The target is a bacterial NFACT RNA-binding domain-containing protein. Its site consists mostly of loops, which present exposed backbone, nonpolar patches and several basic side chains.

Target sequence: MHLSPDGYQVLVGENAEANDYLLTRVARPNDWWLHVRAGTGAHVIIRTNNQPERVPRRTLEFAAKLAAQNSADRHAHIVEVDYTLRKYVRKPKGAPSGFALYTHEKTLAVRPNAP

Starting minibinder, 94 residues: SQEEEDEVEKRIVRKLVEVGKVFVPNLDGETRREMERILDRLEEIFKRDGPISELEAITDSPAFERNMRRLFRKLPKDMAEAFKKRYGIADFGQ

Here is the predicted structure of the unmutated complex.
């Protein structure tokens, strides 16, 4: 568990089973969900207390950096990270742990290795 | 709202159909035939703007679940990665 510079709780899945648990058991419908675009990596949840619109850009970037750092793209200079609300994320039946489809996403570009 | 939830579900099922249309032709045997039938049924429902309940009857079925598991076991890794890049698919990967 992490705290953003703005005091938001940020949760990072450490493996496929943890990603699945975060998605299906922990995240609430109006929490932010983040994942690197088109790749393998951690699911990241920002706890929004049902007020996702109040989460500042800096906290979104903080969470996106965590997603990029915990992904297959962690050594790239710039990584694109998708974010959407948990309520727009779905796990199809029969899909492996940690697999999810999502819609309504927006995208951030972050530098996983910058200070 | 229920209408918003239904729209989300329809968008997700549309992505599943698009996934299937790219990867199912690379399968063979019964799994390919079963997946083709599933995709054809889903596509037909979309064409007539059918209700979400008809889509869910398919995507919640044991046959769908079984064939999705077979698909993921048989999908070539390089093809799966290229597809994930195009369709907003999160993957466990770790």
């Amino acid at each position: 568990m992490h705290l953003s510079p703005d005091g938001y709780q940020v949760l990072v899945g450490e493996n496929a089973e943890a990603n699945d648990y975060l998605l299906t058991r922990v995240a609430r419908p109006n929490d932010w969900w983040l994942h690197v675009r088109a790749g393998t990596g951690a699911h990241v949840i920002i706890r929004t207390n049902n007020q996702p619109e109040r989460v500042p850009r800096r906290t979104l970037e903080f969470a996106a950096k965590l997603a990029a750092q915990n992904s297959a793209d962690r050594h790239a200079h710039i990584v694109e990270v998708d974010y959407t609300l948990r309520k727009y994320v779905r796990k199809p039946k029969g899909a492996p742990s940690g697999f999810a489809l999502y819609t309504h996403e927006k995208t951030l570009a972050v530098r996983p290795n910058a200070p | 709202s229920q209408e918003e939830e239904d729209e989300v579900e329809k968008r997700i099922v549309r992505k599943l159909v698009e996934v299937g249309k790219v990867f199912v032709p690379n399968l063979d045997g019964e799994t390919r035939r079963e997946m083709e039938r599933i995709l054809d049924r889903l596509e037909e429902i979309f064409k007539r703007d059918g209700p979400i309940s008809e889509l869910e009857a398919i995507t919640d079925s044991p046959a769908f679940e079984r064939n999705m598991r077979r698909l993921f076991r048989k999908l070539p890794k390089d093809m799966a990665e290229a597809f994930k890049k195009r369709y907003g698919i999160a993957d466990f990967g770790q």

All structures and binding outcomes here are computed, not measured. Each candidate mutates the parent sequence, meaning the best binder so far.

## Candidate 1

Problem: What happens when V8Q in helix 1 and F92E in the terminal loop make nonpolar positions polar?

Solution: The candidate scores far below the parent sequence. V8 rested against target Y88 and F92 against target A16, but now no reliable binding arrangement emerges. Losing either nonpolar contact could be responsible.

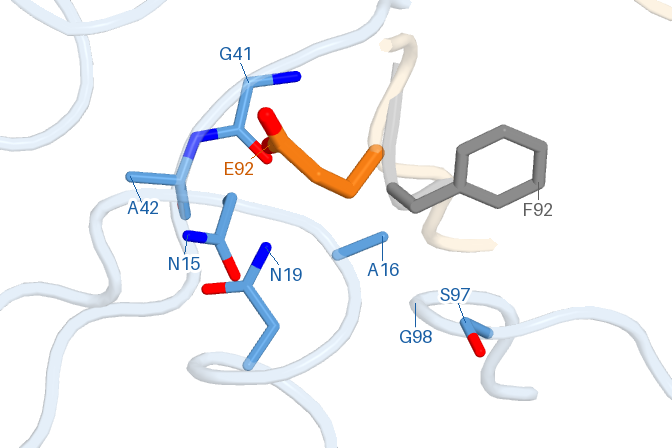
F92E near target N15, A16 and N19, with the old side chain gray, the new one orange and target residues blue. Each close-up shows one of several predicted models, with close polar atoms joined by dashes; the discussion ignores those that don't recur across predictions.

## Candidate 2

Problem: How does helix 1 respond to R11K with L16R?

Solution: A much weaker binder is expected, and its placement is uncertain. R11 lay against target T103 and H104, and L16 against target P92 and L101. Lysine preserves the charge, so arginine on that nonpolar patch is the likelier cause.

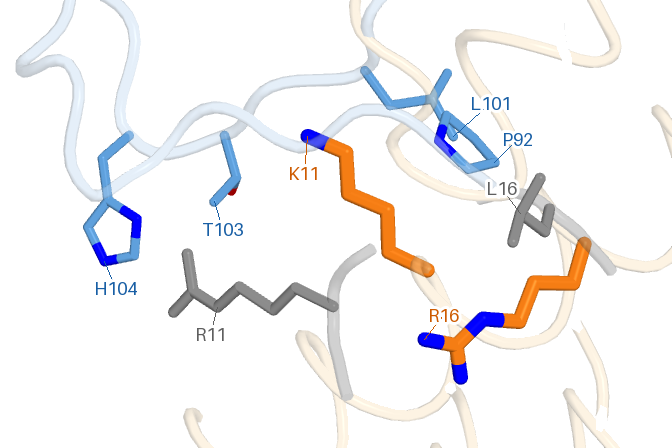
R11K and L16R overlaid on the earlier pose, beside target P92, L101, T103 and H104.

## Candidate 3

Problem: What about R11H together with E65A in helix 4?

Solution: This pair underperforms in silico. H11 hydrogen-bonds to target T103 but leaves H104, while A65 meets target A95 instead of K93. Binder E5 also loses its salt bridge to target R90, so the losses may outweigh the new bonds.

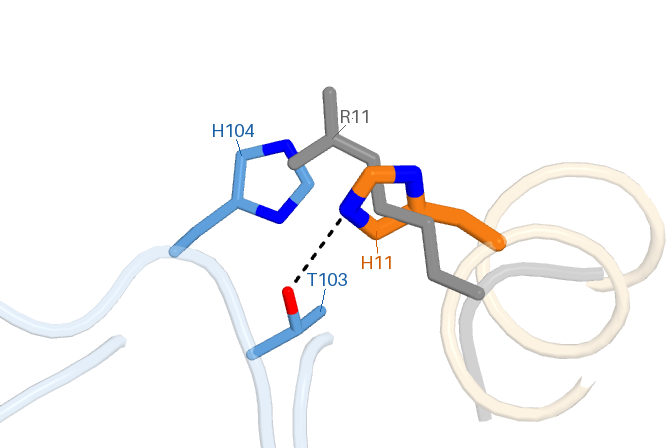
R11H beside target T103 and H104.

## Candidate 4

Problem: What do I52M in helix 3 and E81R in helix 5 do?

Solution: The candidate is expected to be a stronger binder, and both mutations carry forward. E81 only grazed target T40, whereas R81 forms a salt bridge with target D73 and a hydrogen bond to the A38 backbone. Position 52 makes no lasting contact either way, so the long, positive arginine probably matters more, though it is not tested alone.

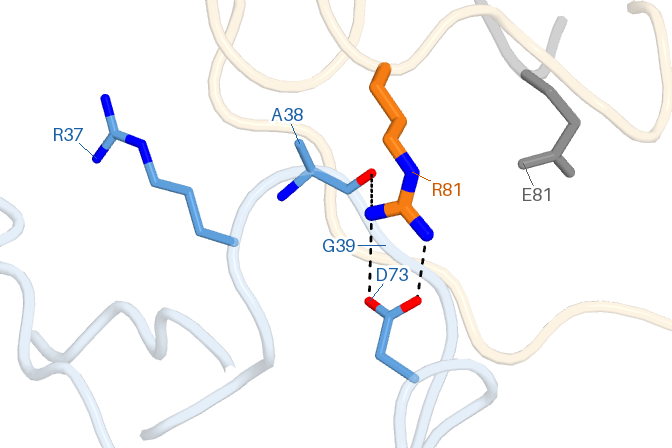
E81R near target A38 and D73, with the old binder overlaid on the new pose.

## Candidate 5

Problem: How does E65L fare alongside D91Q in the terminal loop?

Solution: It scores far below the parent sequence. L65 gives up target K93 and merely brushes G94 and A95. Q91 keeps its backbone bonds to target H35 and G41, which points suspicion toward position 65.

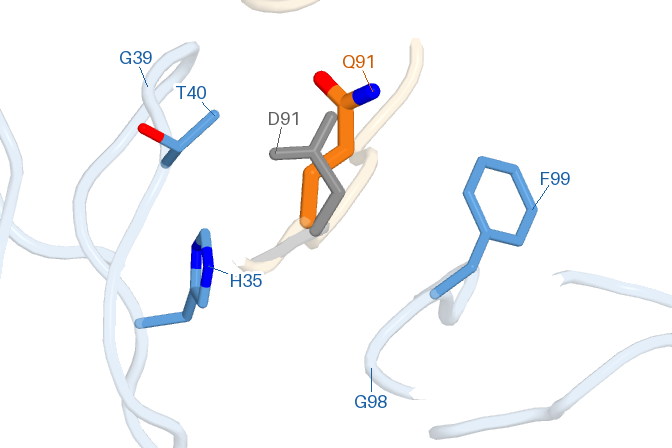
D91Q near target H35, T40 and F99.

## Candidate 6

Problem: What if the loop glycines acquire side chains through G88L and G93S?

Solution: The result is expected to be a weaker binder. L88 keeps its backbone bond to target Y102 and adds contact with Y102 and E105, while position 93 still skims target T40. However, binder F72 loses target P92 and G94. Perhaps the loop benefits from glycine's flexibility.

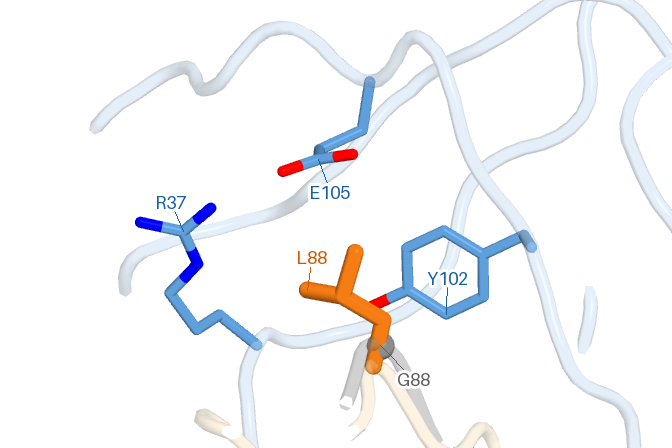
G88L beside target R37, Y102 and E105.

## Candidate 7

Problem: What does E65Q do by itself?

Solution: It underperforms in silico. Glutamine lies against target K93 just as glutamate did, but carries no charge. Attraction to that lysine plausibly matters, which also fits the alanine and leucine candidates.

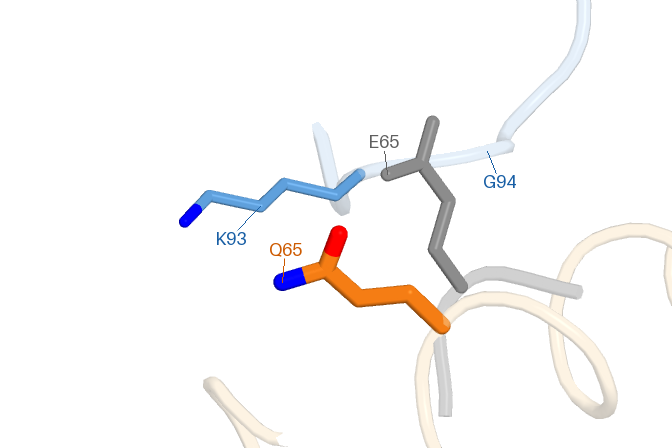
E65Q beside target K93 and G94.

## Candidate 8

Problem: How do the rings introduced by L16F and F92H affect the design?

Solution: It scores far below the parent sequence. F16 loses leucine's hold on target P92 and L101, possibly because it is too bulky. H92 keeps target A16 and gains a backbone bond to G98, but gives up E14, N15, G41 and A42.

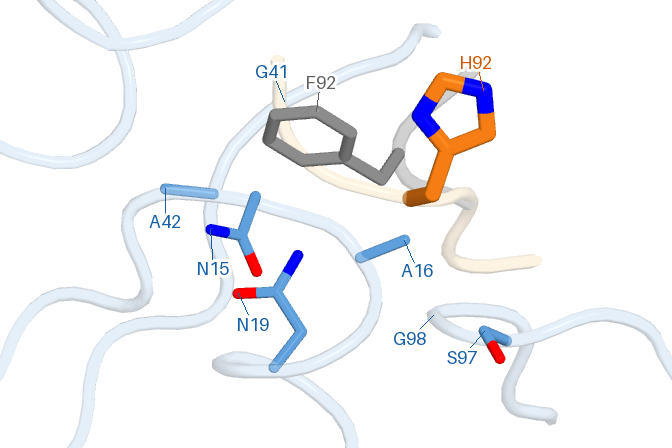
F92H among target N15, A16, G41, A42 and G98.

## Candidate 9

Problem: What follows from adding a hydroxyl in helix 4 with F72Y?

Solution: A weaker binder is expected. The ring still covers target G94, A95, P96 and F99, but loses P92. This largely nonpolar loop may offer the hydroxyl no good partner.

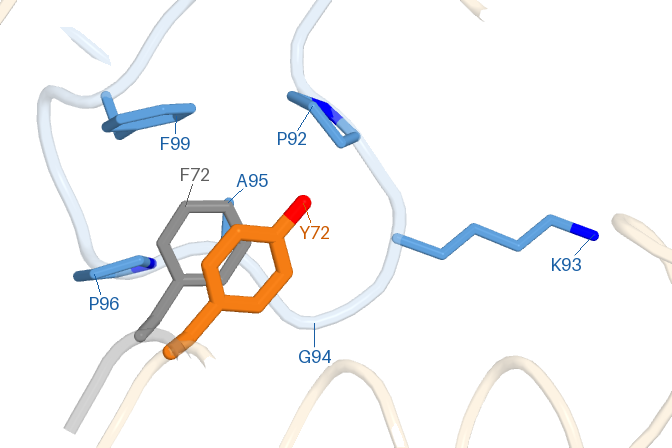
F72Y against target P92, G94, A95, P96 and F99.

## Candidate 10

Problem: Where do the loop mutations I89Q and F92E leave the design?

Solution: It scores below the parent sequence. The binder shifts, and Q89 keeps target F99 but loses L101. E92 leaves the patch around target A16 and hardly reaches S97. Polar groups seem poorly suited to replacing these nonpolar contacts.

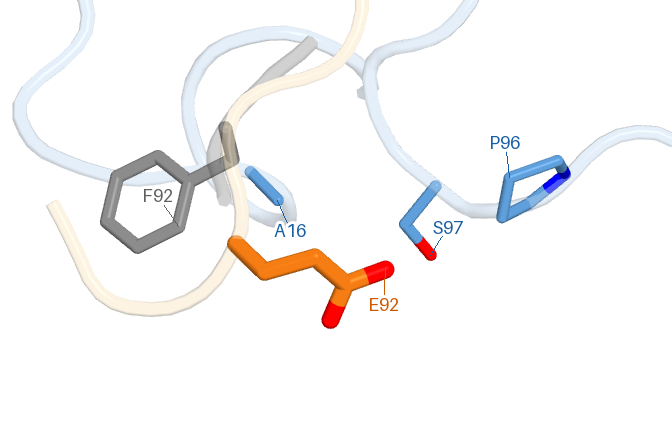
F92E near target A16, P96 and S97, with the old binder overlaid on the new pose.

## Candidate 11

Problem: What is the effect of V8E with D91M?

Solution: The candidate underperforms heavily in silico. V8 touched target Y88, and the D91 backbone bonded to target H35 and G41. With no dependable model of the new complex, contacts cannot tell us which mutation is responsible.

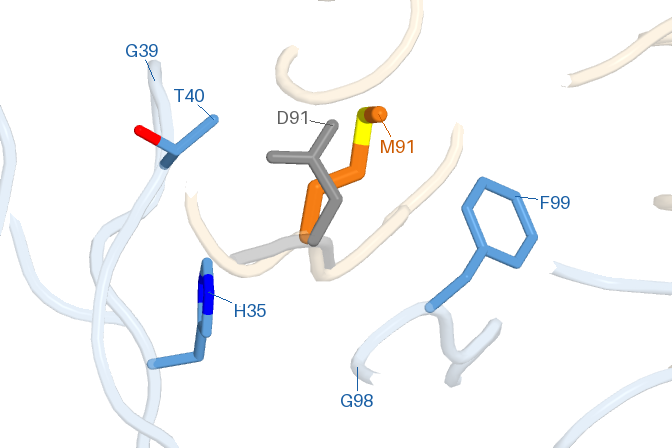
D91M near target H35, T40 and F99.

## Candidate 12

Problem: What happens when R11E reverses a charge and K85R, in helix 5, preserves one?

Solution: The pair outperforms the parent sequence in silico and is kept. E11 hydrogen-bonds to target T103 and leaves H104, while R85, like the lysine, sits against the similarly charged target R37. H11 made the same bond in a losing candidate, so contacts do not readily explain the gain.

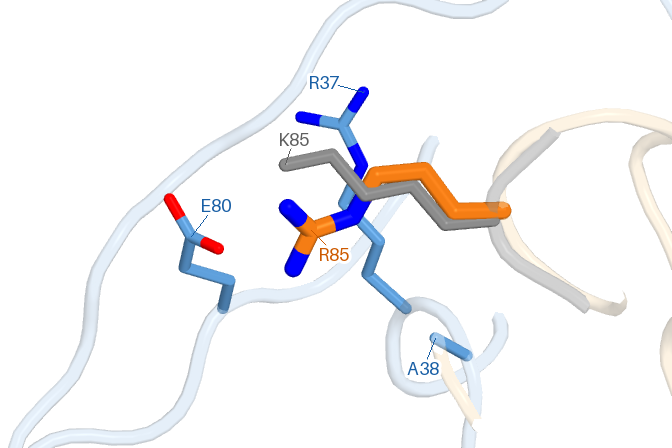
K85R near target R37, A38 and E80.

## Candidate 13

Problem: How do R85M and I89V fare together?

Solution: They score far below the parent sequence. M85 removes the positive charge beside target R37 and adds contact with A38, and V89 still touches target F99 and L101. The contacts leave this unexplained, though the shorter valine may fit less snugly.

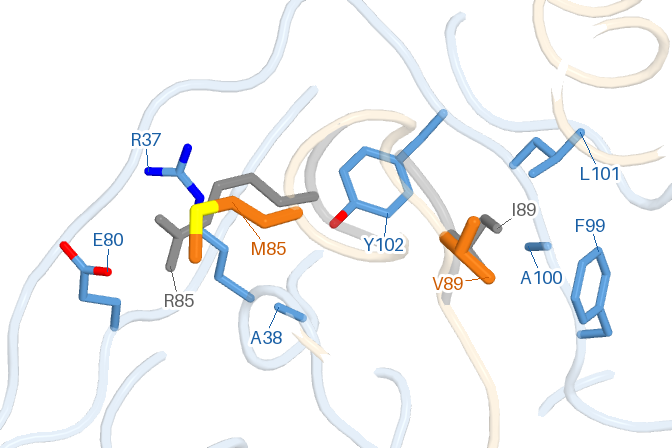
R85M and I89V near target R37, A38, F99 and L101.

## Candidate 14

Problem: What does lengthening an acid in helix 3 with D60E do?

Solution: It scores about level with the parent sequence, which stays. Either acid forms a salt bridge with target K93, whose flexibility probably accommodates both lengths.

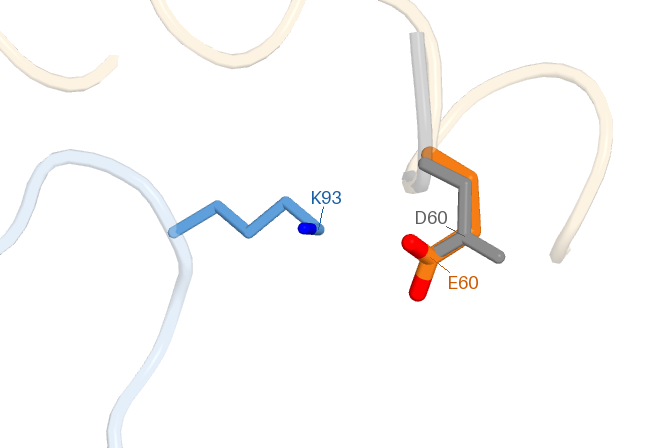
D60E beside target K93.

## Candidate 15

Problem: What difference does an extra carbon make in helix 1 with V19I?

Solution: This candidate is expected to be a stronger binder and becomes the parent sequence. Valine had no lasting contact, but isoleucine reaches target L101. It likely extends the nonpolar cluster that binder I12, L16 and I89 form there.

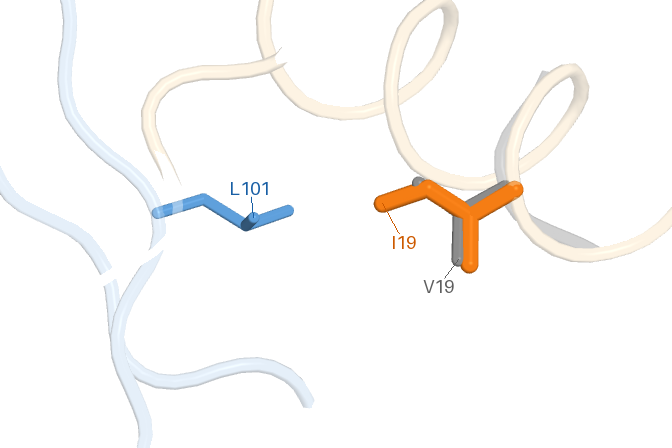
V19I beside target L101.

## Candidate 16

Problem: How does I89Q behave alone?

Solution: It underperforms by a wide margin in silico. Q89 keeps target L101 but loses F99. Binder D60 also loses its salt bridge, and binder F72 part of its contact. Isoleucine's nonpolar bulk appears to help seat the wider interface.

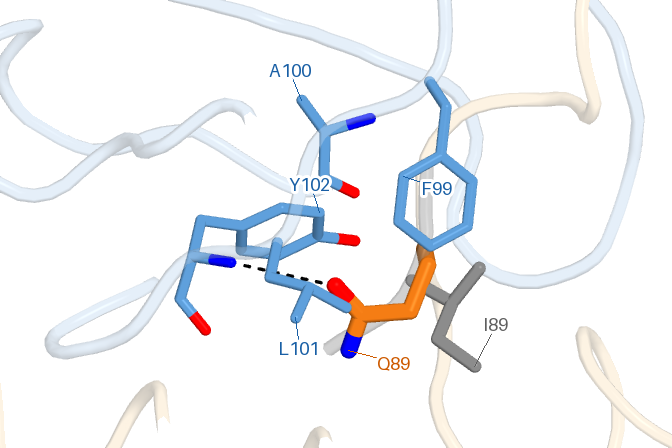
I89Q near target F99, A100, L101 and Y102.

## Candidate 17

Problem: What comes of pairing D60S with G88N?

Solution: Predicted binding is about unchanged, and the parent sequence stays. S60 loses the salt bridge to target K93, while N88 adds hydrogen bonds to target E105 and the Y102 backbone. The effects may cancel, or both may be small. Glycine thus seems not to be essential at 88.

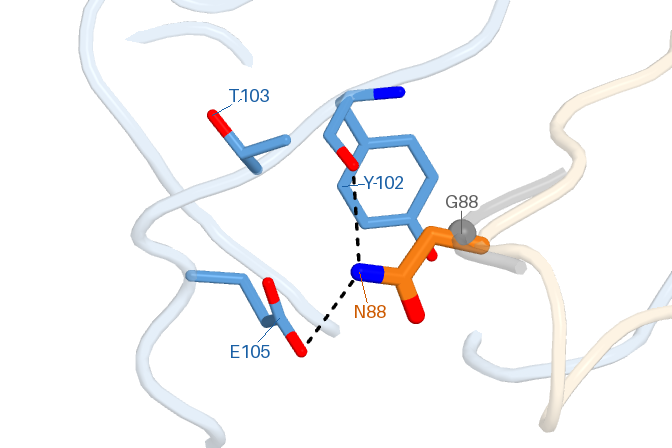
G88N beside target Y102, T103 and E105.

## Candidate 18

Problem: What does D91Q do on its own?

Solution: It roughly matches the parent sequence in silico and is not adopted. The bonds to target H35 and G41 use the binder's backbone and persist, and Q91 adds contact with target F99. This suggests E65L drove the loss in candidate 5, although the parent sequence has since changed.

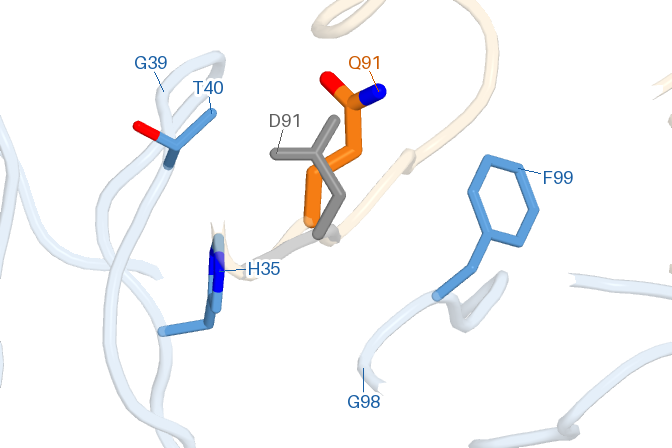
D91Q beside target H35, T40 and F99.

## What the target wants

The best design is candidate 15, which carries R11E, V19I, I52M, E81R and K85R and scores far above the start.

Final sequence: SQEEEDEVEKEIVRKLVEIGKVFVPNLDGETRREMERILDRLEEIFKRDGPMSELEAITDSPAFERNMRRLFRKLPKDMARAFKRRYGIADFGQ

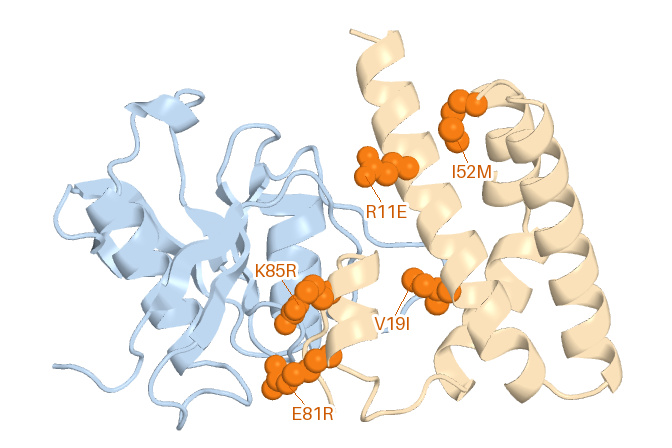
The final complex, with the target pale blue, the binder pale orange and side chains that differ from the start as orange spheres.

The predictions favor well-fitted nonpolar side chains: binder L16, I19 and I89 around target L101, and binder F72 on the target loop from P92 to F99. Paired mutations also suggest keeping binder V8 against target Y88 and binder F92 against target A16. The binder's loop adds backbone hydrogen bonds at 88, 90 and 91, tolerating asparagine at 88 and glutamine at 91.

Around these contacts, the predictions favor complementary charge, with binder E65 near target K93 and probably binder R81 reaching target D73. Binder E11 and R85 are supported only as a pair, and position 60 accepts either acid. They argue against removing the binder's charge at 65, adding a hydroxyl at 72, or placing polar side chains at 89 and, less certainly, at 8, 16 and 92.